The target is a CdiI immunity protein domain-containing protein from Microbacterium.

Target sequence: MTSDAVLSDAVFRYVGLDVSPLPGRHPERIQSSEERAEVEGIIARLDAVEPDETADDLFDWAEREVDRLLATGPDLNAQAREALVSLLSFTWR

Starting minibinder: MQRVASDASLALKEEFVERLSEIREENGSVSEEEFLEAMEEYIEYEKENGFPPYSEKQYRAVYKFFQ

Predicted structure:
């Protein structure tokens, strides 16, 4: 089982906010296949989120959805949380 | 409504990043005033070209990289 700290780093590297201001999807940046599978499981849950057409702000909506996802999942650090929020908000436009 | 991304919208995000990078190279940093001026220009470009606008918070997420 991957620790929360290791998983947080892997999420951050997957999204790529360590090297770019824009989020992306970079499974190749995670060397451990176990870590990659865990991160991709999180991303799959994120990708299953249905957009709320009534939301005033996509970023605020993304924060709520990520917080909901993480409430029942791993305890990621703030950096990883923000990476997921960025990725979700920029996915929906 | 479906998830969508357009090449023009993606290019706009990259152009905004390049603008902030240029400001940082020239001034050593990107002040909030410089960020707000750039953001307003890109919001106006989005309106003029019929793009759904990014939220200010999305622009601010980009700006965090330069702080």
């Amino acid at each position: 089982m991957t620790s929360d700290a290791v998983l947080s780093d892997a999420v951050f590297r997957y999204v790529g906010l360590d090297v770019s201001p824009l989020p992306g999807r970079h499974p190749e940046r995670i060397q451990s296949s176990e870590e990659r599978a865990e991160v991709e499981g999180i991303i799959a849950r994120l990708d299953a989120v249905e957009p709320d057409e009534t939301a005033d702000d996509l970023f605020d909506w993304a924060e709520r959805e990520v917080d909901r996802l993480l409430a029942t999942g791993p305890d990621l650090n703030a950096q990883a949380r923000e990476a997921l929020v960025s990725l979700l908000s920029f996915t929906w436009r | 409504m479906q998830r969508v991304a357009s090449d023009a919208s993606l290019a706009l995000k990259e152009e905004f990043v390049e603008r902030l990078s240029e400001i940082r190279e020239e001034n050593g940093s990107v002040s909030e005033e410089e960020f707000l001026e750039a953001m307003e220009e890109y919001i106006e470009y989005e309106k003029e070209n019929g793009f759904p606008p990014y939220s200010e918070k999305q622009y601010r997420a980009v700006y965090k990289f330069f702080q």

Every structure and effect on binding described here is a computer prediction, not a measurement.

## Round 1: Positions 3 and 54

The binder's Arg3 forms a salt bridge with target Asp47, and its Tyr54 rests against target Phe90 and Arg93. Is mutating Arg3 to Gln and Tyr54 to Arg better, worse or the same for binding?

About the same, in the prediction, so the starting design remains the parent sequence. Gln3 loses the salt bridge, while Arg54 hydrogen bonds to the target's Arg93 backbone. Gains and losses may cancel.

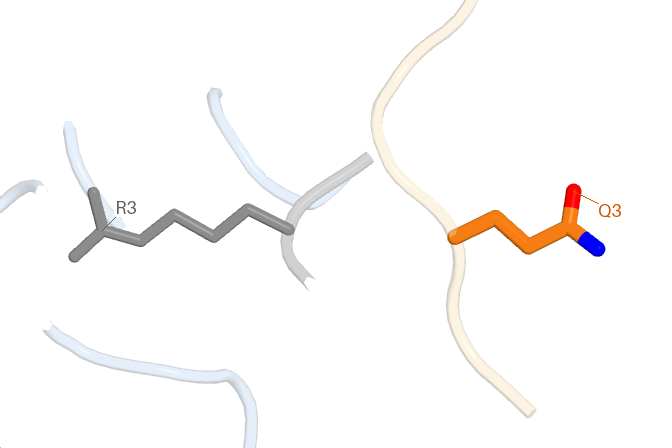
Arg3 to Gln, with the old binder overlaid on the new pose and no target residue near enough to draw; close-ups show old side chains in gray, new in orange and the target in blue. Throughout, dashed lines are the polar contacts of just the one model drawn; a bond that most other predictions lack is treated as absent in the text.

## Round 2: Positions 46 and 65

The binder's Glu46 pairs with target Arg93, and its Phe65 lies on the target loop from Val19 to Pro21. Is binding tighter or looser after Glu46 to Asp and Phe65 to Tyr?

Neither, really, as modelled. Both mutations conserve the chemistry: Asp46 keeps the salt bridge, and Tyr65 covers the same loop, adding a hydrogen bond to its Val19 backbone. The parent sequence stays.

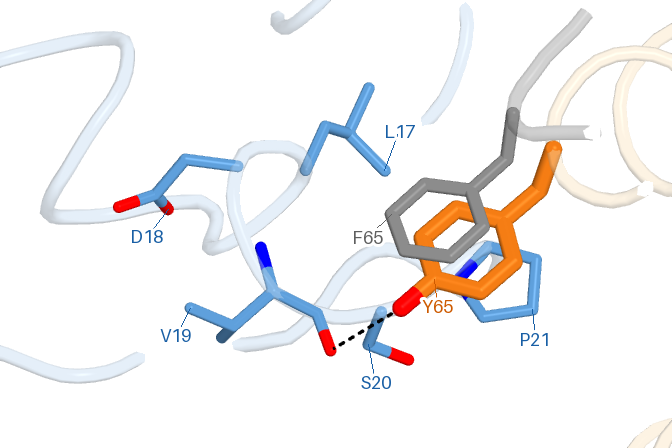
Phe65 to Tyr, beside target residues Leu17 through Pro21.

## Round 3: Positions 4 and 13

The binder's Val4 only grazes target Thr91 and Arg93, while Lys13, in its first helix, touches target Leu22 and Phe90. How do Val4 to Lys and Lys13 to Val affect binding?

Predicted binding improves, and both are carried forward. Lys4 lies against target Thr91 and Trp92, and binder Arg3 and Ala5 form backbone hydrogen bonds with the target's C-terminal end. Val13 keeps the Leu22 contact without bringing a charge to that greasy spot. Either mutation could be responsible.

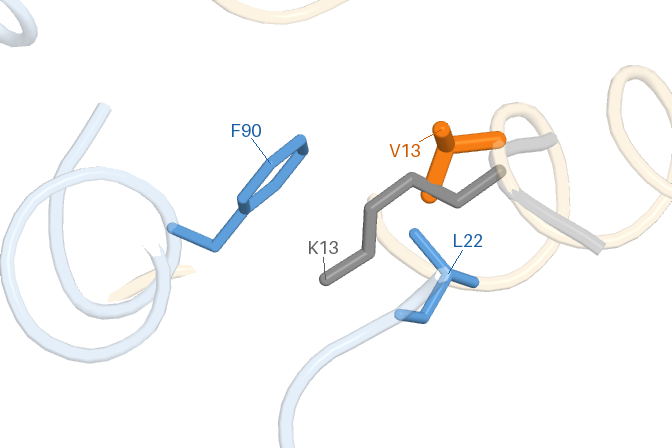
Lys13 to Val, with target Leu22 and Phe90.

## Round 4: Positions 58 and 61

In the binder's third helix, Gln58 sits against target Phe59, Ser89 and Phe90 and hydrogen bonds to the Ser89 backbone; Ala61 just brushes Phe59. Is a variant with Gln58 to Trp and Ala61 to Thr worth synthesizing for tighter binding?

No, it is predicted to bind worse. Both new residues touch target Phe59, but Trp58 reaches toward target Leu22 and gives up Ser89 and Phe90. The large ring may fit poorly where a slender polar side chain sat.

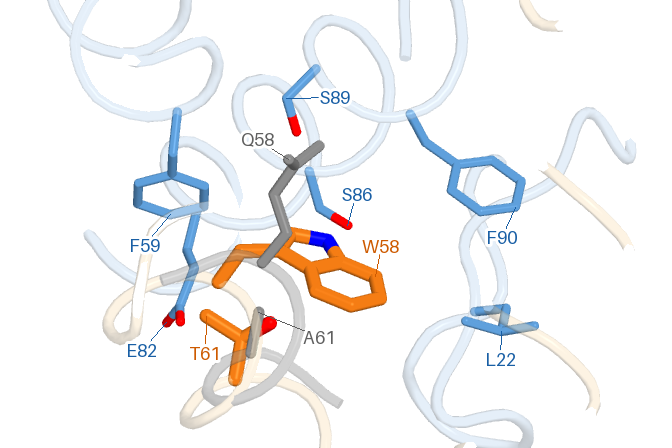
Gln58 to Trp and Ala61 to Thr, near target Leu22, Phe59, Ser89 and Phe90.

## Round 5: Positions 13 and 55

The binder's Val13 contacts target Leu22, and its Ser55 skims target Asp57 and Phe59. Do Val13 to Ala and Ser55 to Leu make binding better, worse or the same?

Worse, by prediction, so both are dropped. Ala13 still touches target Leu22, plus Phe90, and Leu55 meets target Arg93. However, binder Arg3, Ser9 and Phe51 lose contacts with that arginine, suggesting a disturbed fit around it.

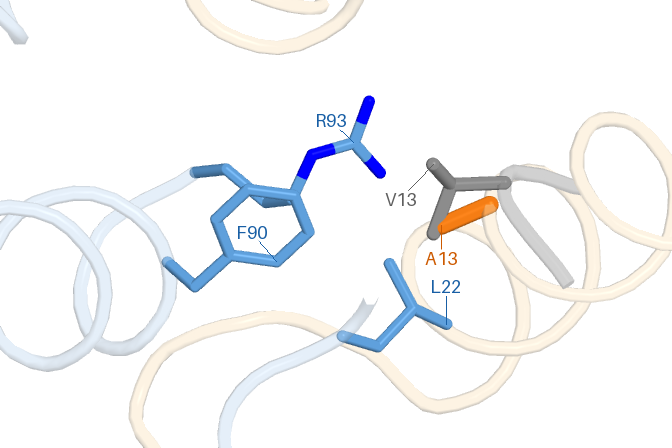
Val13 to Ala, with target Leu22, Phe90 and Arg93.

## Round 6: Position 52

The binder's Pro52, in a loop, leans on target Arg93 and hydrogen bonds to it through the backbone. Tighter or looser after Pro52 to Arg?

Tighter, in the model, and Arg52 joins the parent sequence. The backbone bond survives, the new residue hydrogen bonds to the target's Asp56 backbone, and binder Tyr54 gains a bond to the target's Phe90 backbone. Arginine's reach and positive charge plausibly suit this acidic stretch of the target.

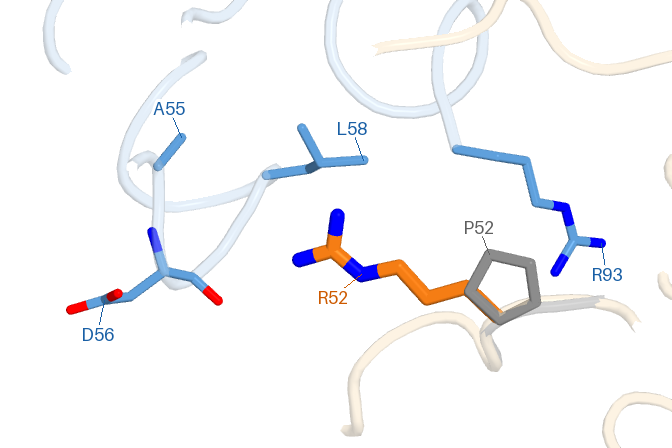
Pro52 to Arg, with target Ala55, Asp56, Leu58 and Arg93.

## Round 7: Position 65

The binder's Phe65 covers target Val19, Ser20 and Pro21. What does Phe65 to Asp do to binding?

It impairs predicted binding, so phenylalanine stays. Of those target residues, Asp65 touches only Pro21. It is probably too short to cover the loop, and its negative charge may be unwelcome near target Asp18.

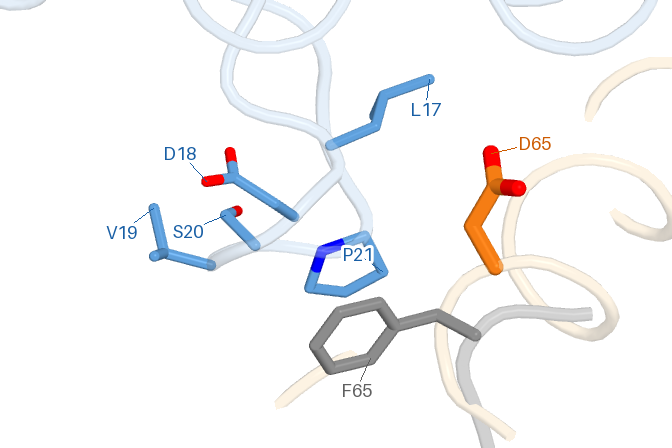
Phe65 to Asp, beside target residues Leu17 through Pro21.

## Round 8: Positions 13 and 58

The binder's Val13 touches target Leu22, and its Gln58 sits among target Phe59, Ser89 and Phe90. Would Val13 to Glu with Gln58 to Asn be worth making?

No, it is expected to bind far worse. Glu13 gains a salt bridge to target Arg93 but puts a charge against hydrophobic Leu22 and Phe90. The shorter Asn58 hydrogen bonds to target Ser89 yet loses Phe90. Either could outweigh the new salt bridge.

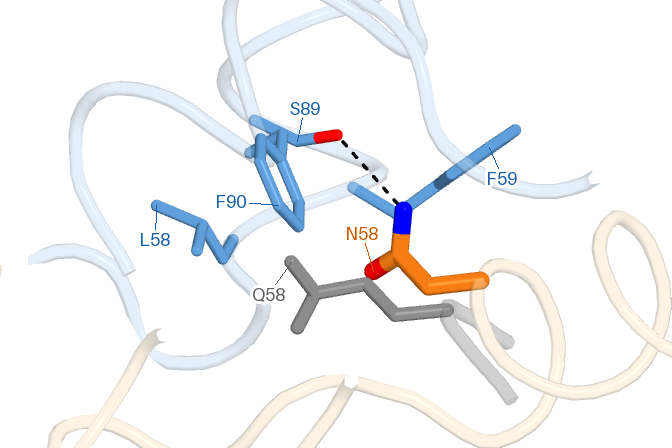
Gln58 to Asn, with target Leu58, Phe59, Ser89 and Phe90.

## Round 9: Positions 2 and 13

The binder's Gln2 touches only target Pro51, and its Val13 only target Leu22. Is the variant with Gln2 to Tyr and Val13 to Ile better, worse or the same?

Better, as computed, and both enter the parent sequence. Tyr2 nestles among target Pro51, Asp52, Ala55, Leu58 and Arg93 and hydrogen bonds to the Ala55 backbone. Ile13 keeps the same partner as valine. The tyrosine looks the likelier contributor, though it is not tested alone.

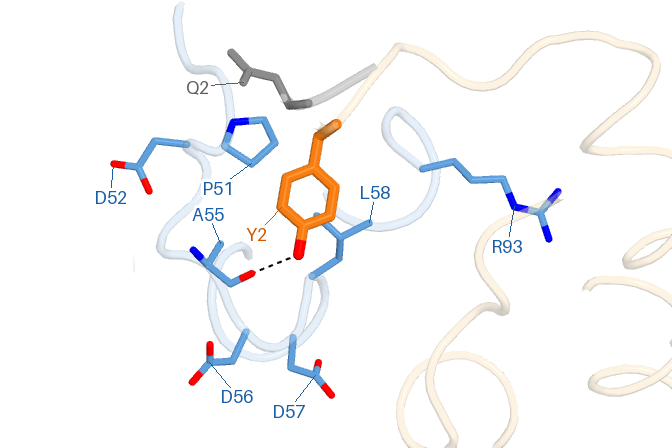
Gln2 to Tyr, with target Pro51, Asp52, Ala55, Leu58 and Arg93.

## Round 10: Positions 4 and 64

The binder's Lys4 lies along target Thr91 and Trp92, and its Lys64 forms a salt bridge with target Glu82. Tighter or looser after Lys4 to Leu and Lys64 to Tyr?

Looser, in the prediction, so both lysines stay. Leu4 retains only Trp92, and Tyr64 finds no lasting partner on the target. Lost reach at one position and a lost charge pair at the other could both matter.

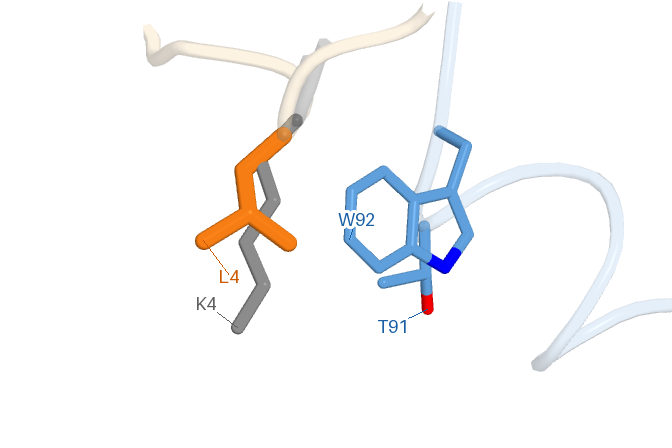
Lys4 to Leu, with target Thr91 and Trp92.

## Round 11: Positions 2, 3, 24 and 58

The binder's Tyr2 fills the site by target Pro51, Arg3 bonds backbone to backbone with target Arg93, Arg24 has no steady partner, and Gln58 sits by target Ser89 and Phe90. How does binding respond to Tyr2 to Arg, Arg3 to Gly, Arg24 to Lys and Gln58 to Asn?

Modelled binding is severely impaired, and none is kept. Arg2 loses its hold on the target, Gly3 loses the backbone bond, and Lys24 stays uninvolved. Asn58 again misses target Phe90. A loosened binder N-terminus is a plausible cause, but so is the asparagine.

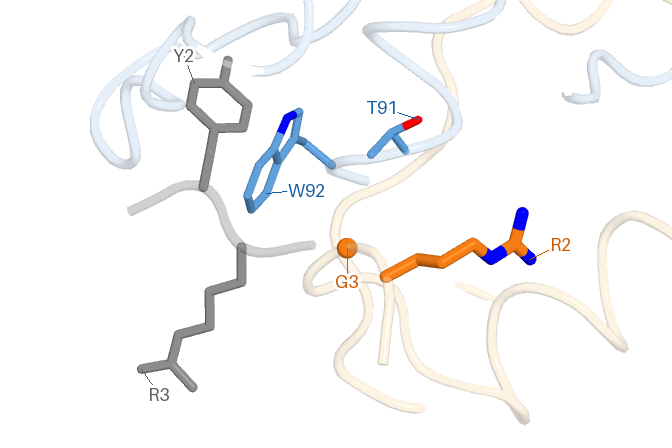
Tyr2 to Arg and Arg3 to Gly near target Thr91 and Trp92, with the old binder overlaid on the new pose.

## Round 12: Positions 4 and 58

The binder's Lys4 contacts target Thr91 and Trp92, and its Gln58 contacts target Phe59, Ser89 and Phe90. Are Lys4 to Arg and Gln58 to Glu worth synthesizing together?

Probably not; predicted binding looks unchanged, and the parent sequence stands. Arg4 keeps lysine's contacts, though it nears the like-charged target Arg25. Glu58, the same length as glutamine, still reaches Phe59 and Phe90 and hydrogen bonds to Ser89. Preserving shape seems to preserve the fit.

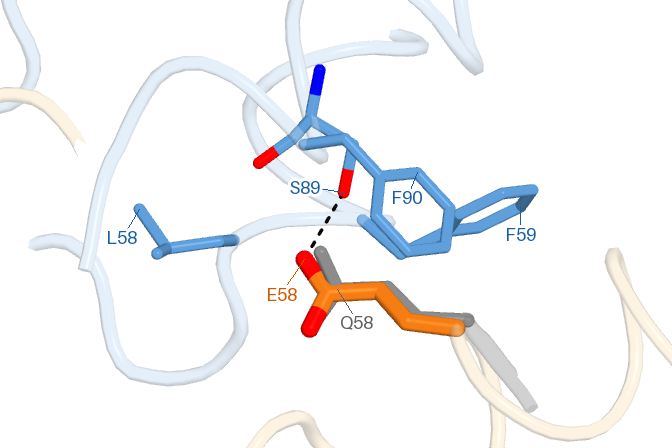
Gln58 to Glu, with target Leu58, Phe59, Ser89 and Phe90.

## Round 13: Positions 3 and 65

The binder's Arg3 holds target Arg93 through its backbone, and Phe65 covers target Val19 to Pro21. Better, worse or the same with Arg3 to Lys and Phe65 to Lys?

About the same, in the model, so neither is adopted. Lys3 keeps the backbone bond. Lys65 touches target Leu17 and Pro21 and hydrogen bonds to the Leu17 backbone. Unlike aspartate, lysine apparently has the length and charge to stand in for the ring.

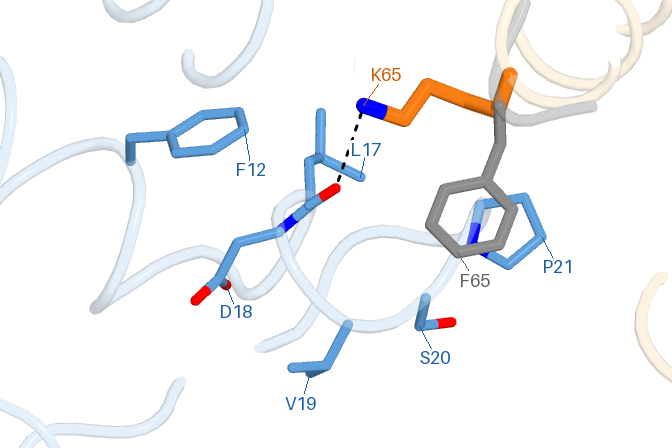
Phe65 to Lys, with target Phe12 and Leu17 through Pro21.

## Round 14: Positions 1, 5, 58 and 62

The binder's Met1 grazes target Arg93, Ala5 bonds to the target's Thr91 backbone, Gln58 sits by target Ser89, and Val62 touches target Pro21. Tighter or looser after Met1 to Ser, Ala5 to Pro, Gln58 to Glu and Val62 to Ile?

Tighter, by prediction, and all four join the parent sequence. Ser1 remains peripheral, while Pro5 trades the backbone bond for packing against target Thr91 and Arg93. Ile62 reaches the target's hydrophobic Leu22 and Phe90. Glu58 now forms a salt bridge with target Arg93, as binder Glu46 loses its own. Glu58 brought no gain alongside Arg4, so its value may depend on its companions.

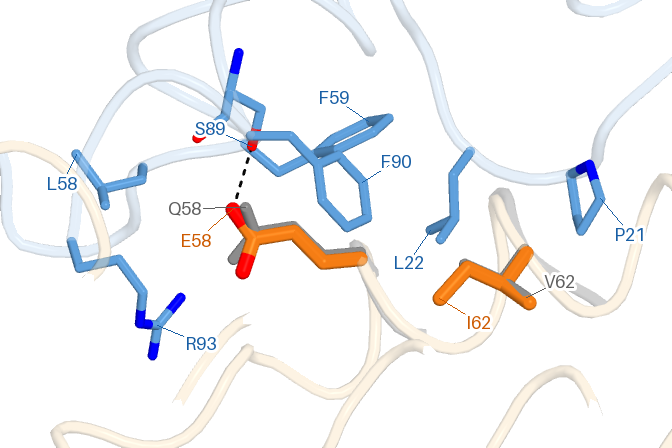
Gln58 to Glu and Val62 to Ile, with target Leu22, Phe59, Ser89, Phe90 and Arg93.

## Round 15: Positions 52 and 58

The binder's Arg52 and Glu58 both hold target Arg93, and Glu58 also hydrogen bonds to target Ser89. What becomes of binding with Arg52 to Trp and Glu58 to Met?

It is predicted to weaken greatly, so both are discarded. Trp52 makes no lasting contact. Met58 rests on target Phe59 and Ser89 but loses the hydrogen bond and salt bridge. This region seems to need polar partners.

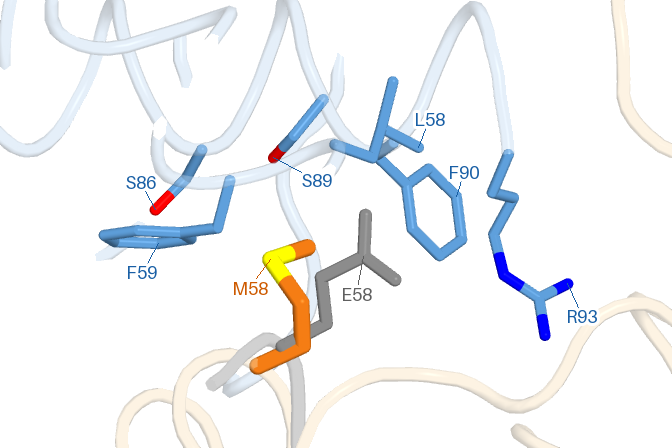
Glu58 to Met, with target Phe59, Ser89, Phe90 and Arg93.

## Round 16: Positions 4 and 57

The binder's Lys4 lies on target Thr91 and Trp92, while its Lys57 touches target Phe59 and forms a salt bridge with target Asp60. Is Lys4 to Met with Lys57 to Trp worth making?

No, computed binding is far worse. Met4 hardly reaches Thr91, and Trp57 touches target Phe59 and Glu82 but forfeits the salt bridge. Binder Tyr2 also slips from its site, so the damage may spread beyond the mutated positions.

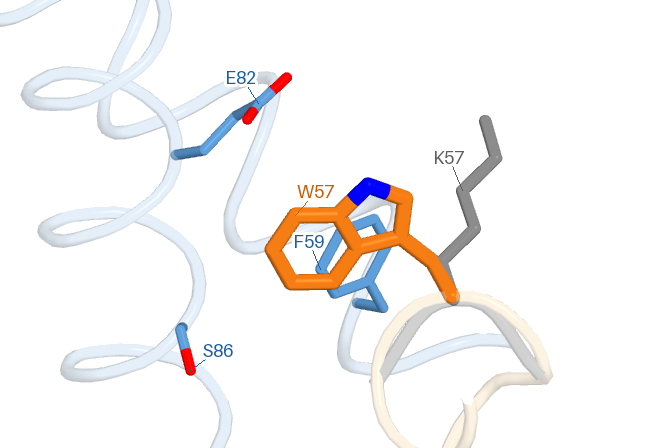
Lys57 to Trp near target Phe59, Glu82 and Ser86, with the old binder overlaid on the new pose.

## Round 17: Positions 2, 4, 54 and 65

The binder's Tyr2 sits by target Pro51, Lys4 by target Trp92, Tyr54 against target Phe90 and Arg93, and Phe65 over target Val19 to Pro21. Better, worse or the same with Tyr2 to Val, Lys4 to Leu, Tyr54 to Lys and Phe65 to Ala?

Far worse, in the prediction. The variant cannot be placed on the target with confidence, so its contacts explain nothing. Removing three aromatic rings at once may simply take away too much packing.

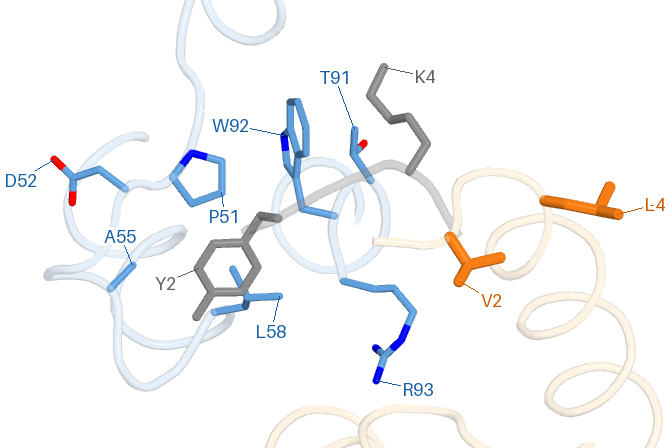
Tyr2 to Val and Lys4 to Leu near target Pro51, Leu58, Trp92 and Arg93, with the variant overlaid on the earlier design's pose.

## What this target wants

The best design is the parent sequence from round 14, predicted to bind far better than the start, with a confidently modelled interface.

Final sequence: SYRKPSDASLALIEEFVERLSEIREENGSVSEEEFLEAMEEYIEYEKENGFRPYSEKEYRAIYKFFQ

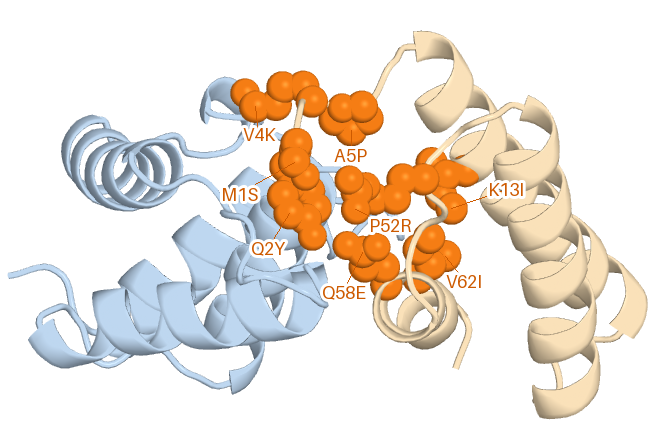
The final complex, with the target in pale blue, the binder in pale orange and side chains that differ from the start as orange spheres.

The predictions favor a binder that surrounds the target's C-terminal Arg93, using backbone hydrogen bonds from positions 3, 52 and 53 and a salt bridge from Glu58. Position 58 does best with glutamate or glutamine, which reach target Phe90 while hydrogen bonding to Ser89. Arginine at 52 is the only improvement traced to a single mutation.

At the binder's N-terminus, they favor tyrosine at 2, between target Pro51 and Leu58, and lysine or arginine at 4, along target Thr91 and Trp92. Branched hydrophobic residues at 13 and 62 suit the target's Leu22 and Phe90 patch, with binder Tyr54 also against Phe90. Position 65 takes an aromatic ring or lysine over the loop around target Pro21, and lysines at 57 and 64 pair with target Asp60 and Glu82.

The predictions argue against aspartate at 65 and, less certainly because these mutations came in groups, against Asn, Met or Trp at 58, Ala or Glu at 13, and hydrophobic replacements for Arg52 or the lysines at 4, 57 and 64.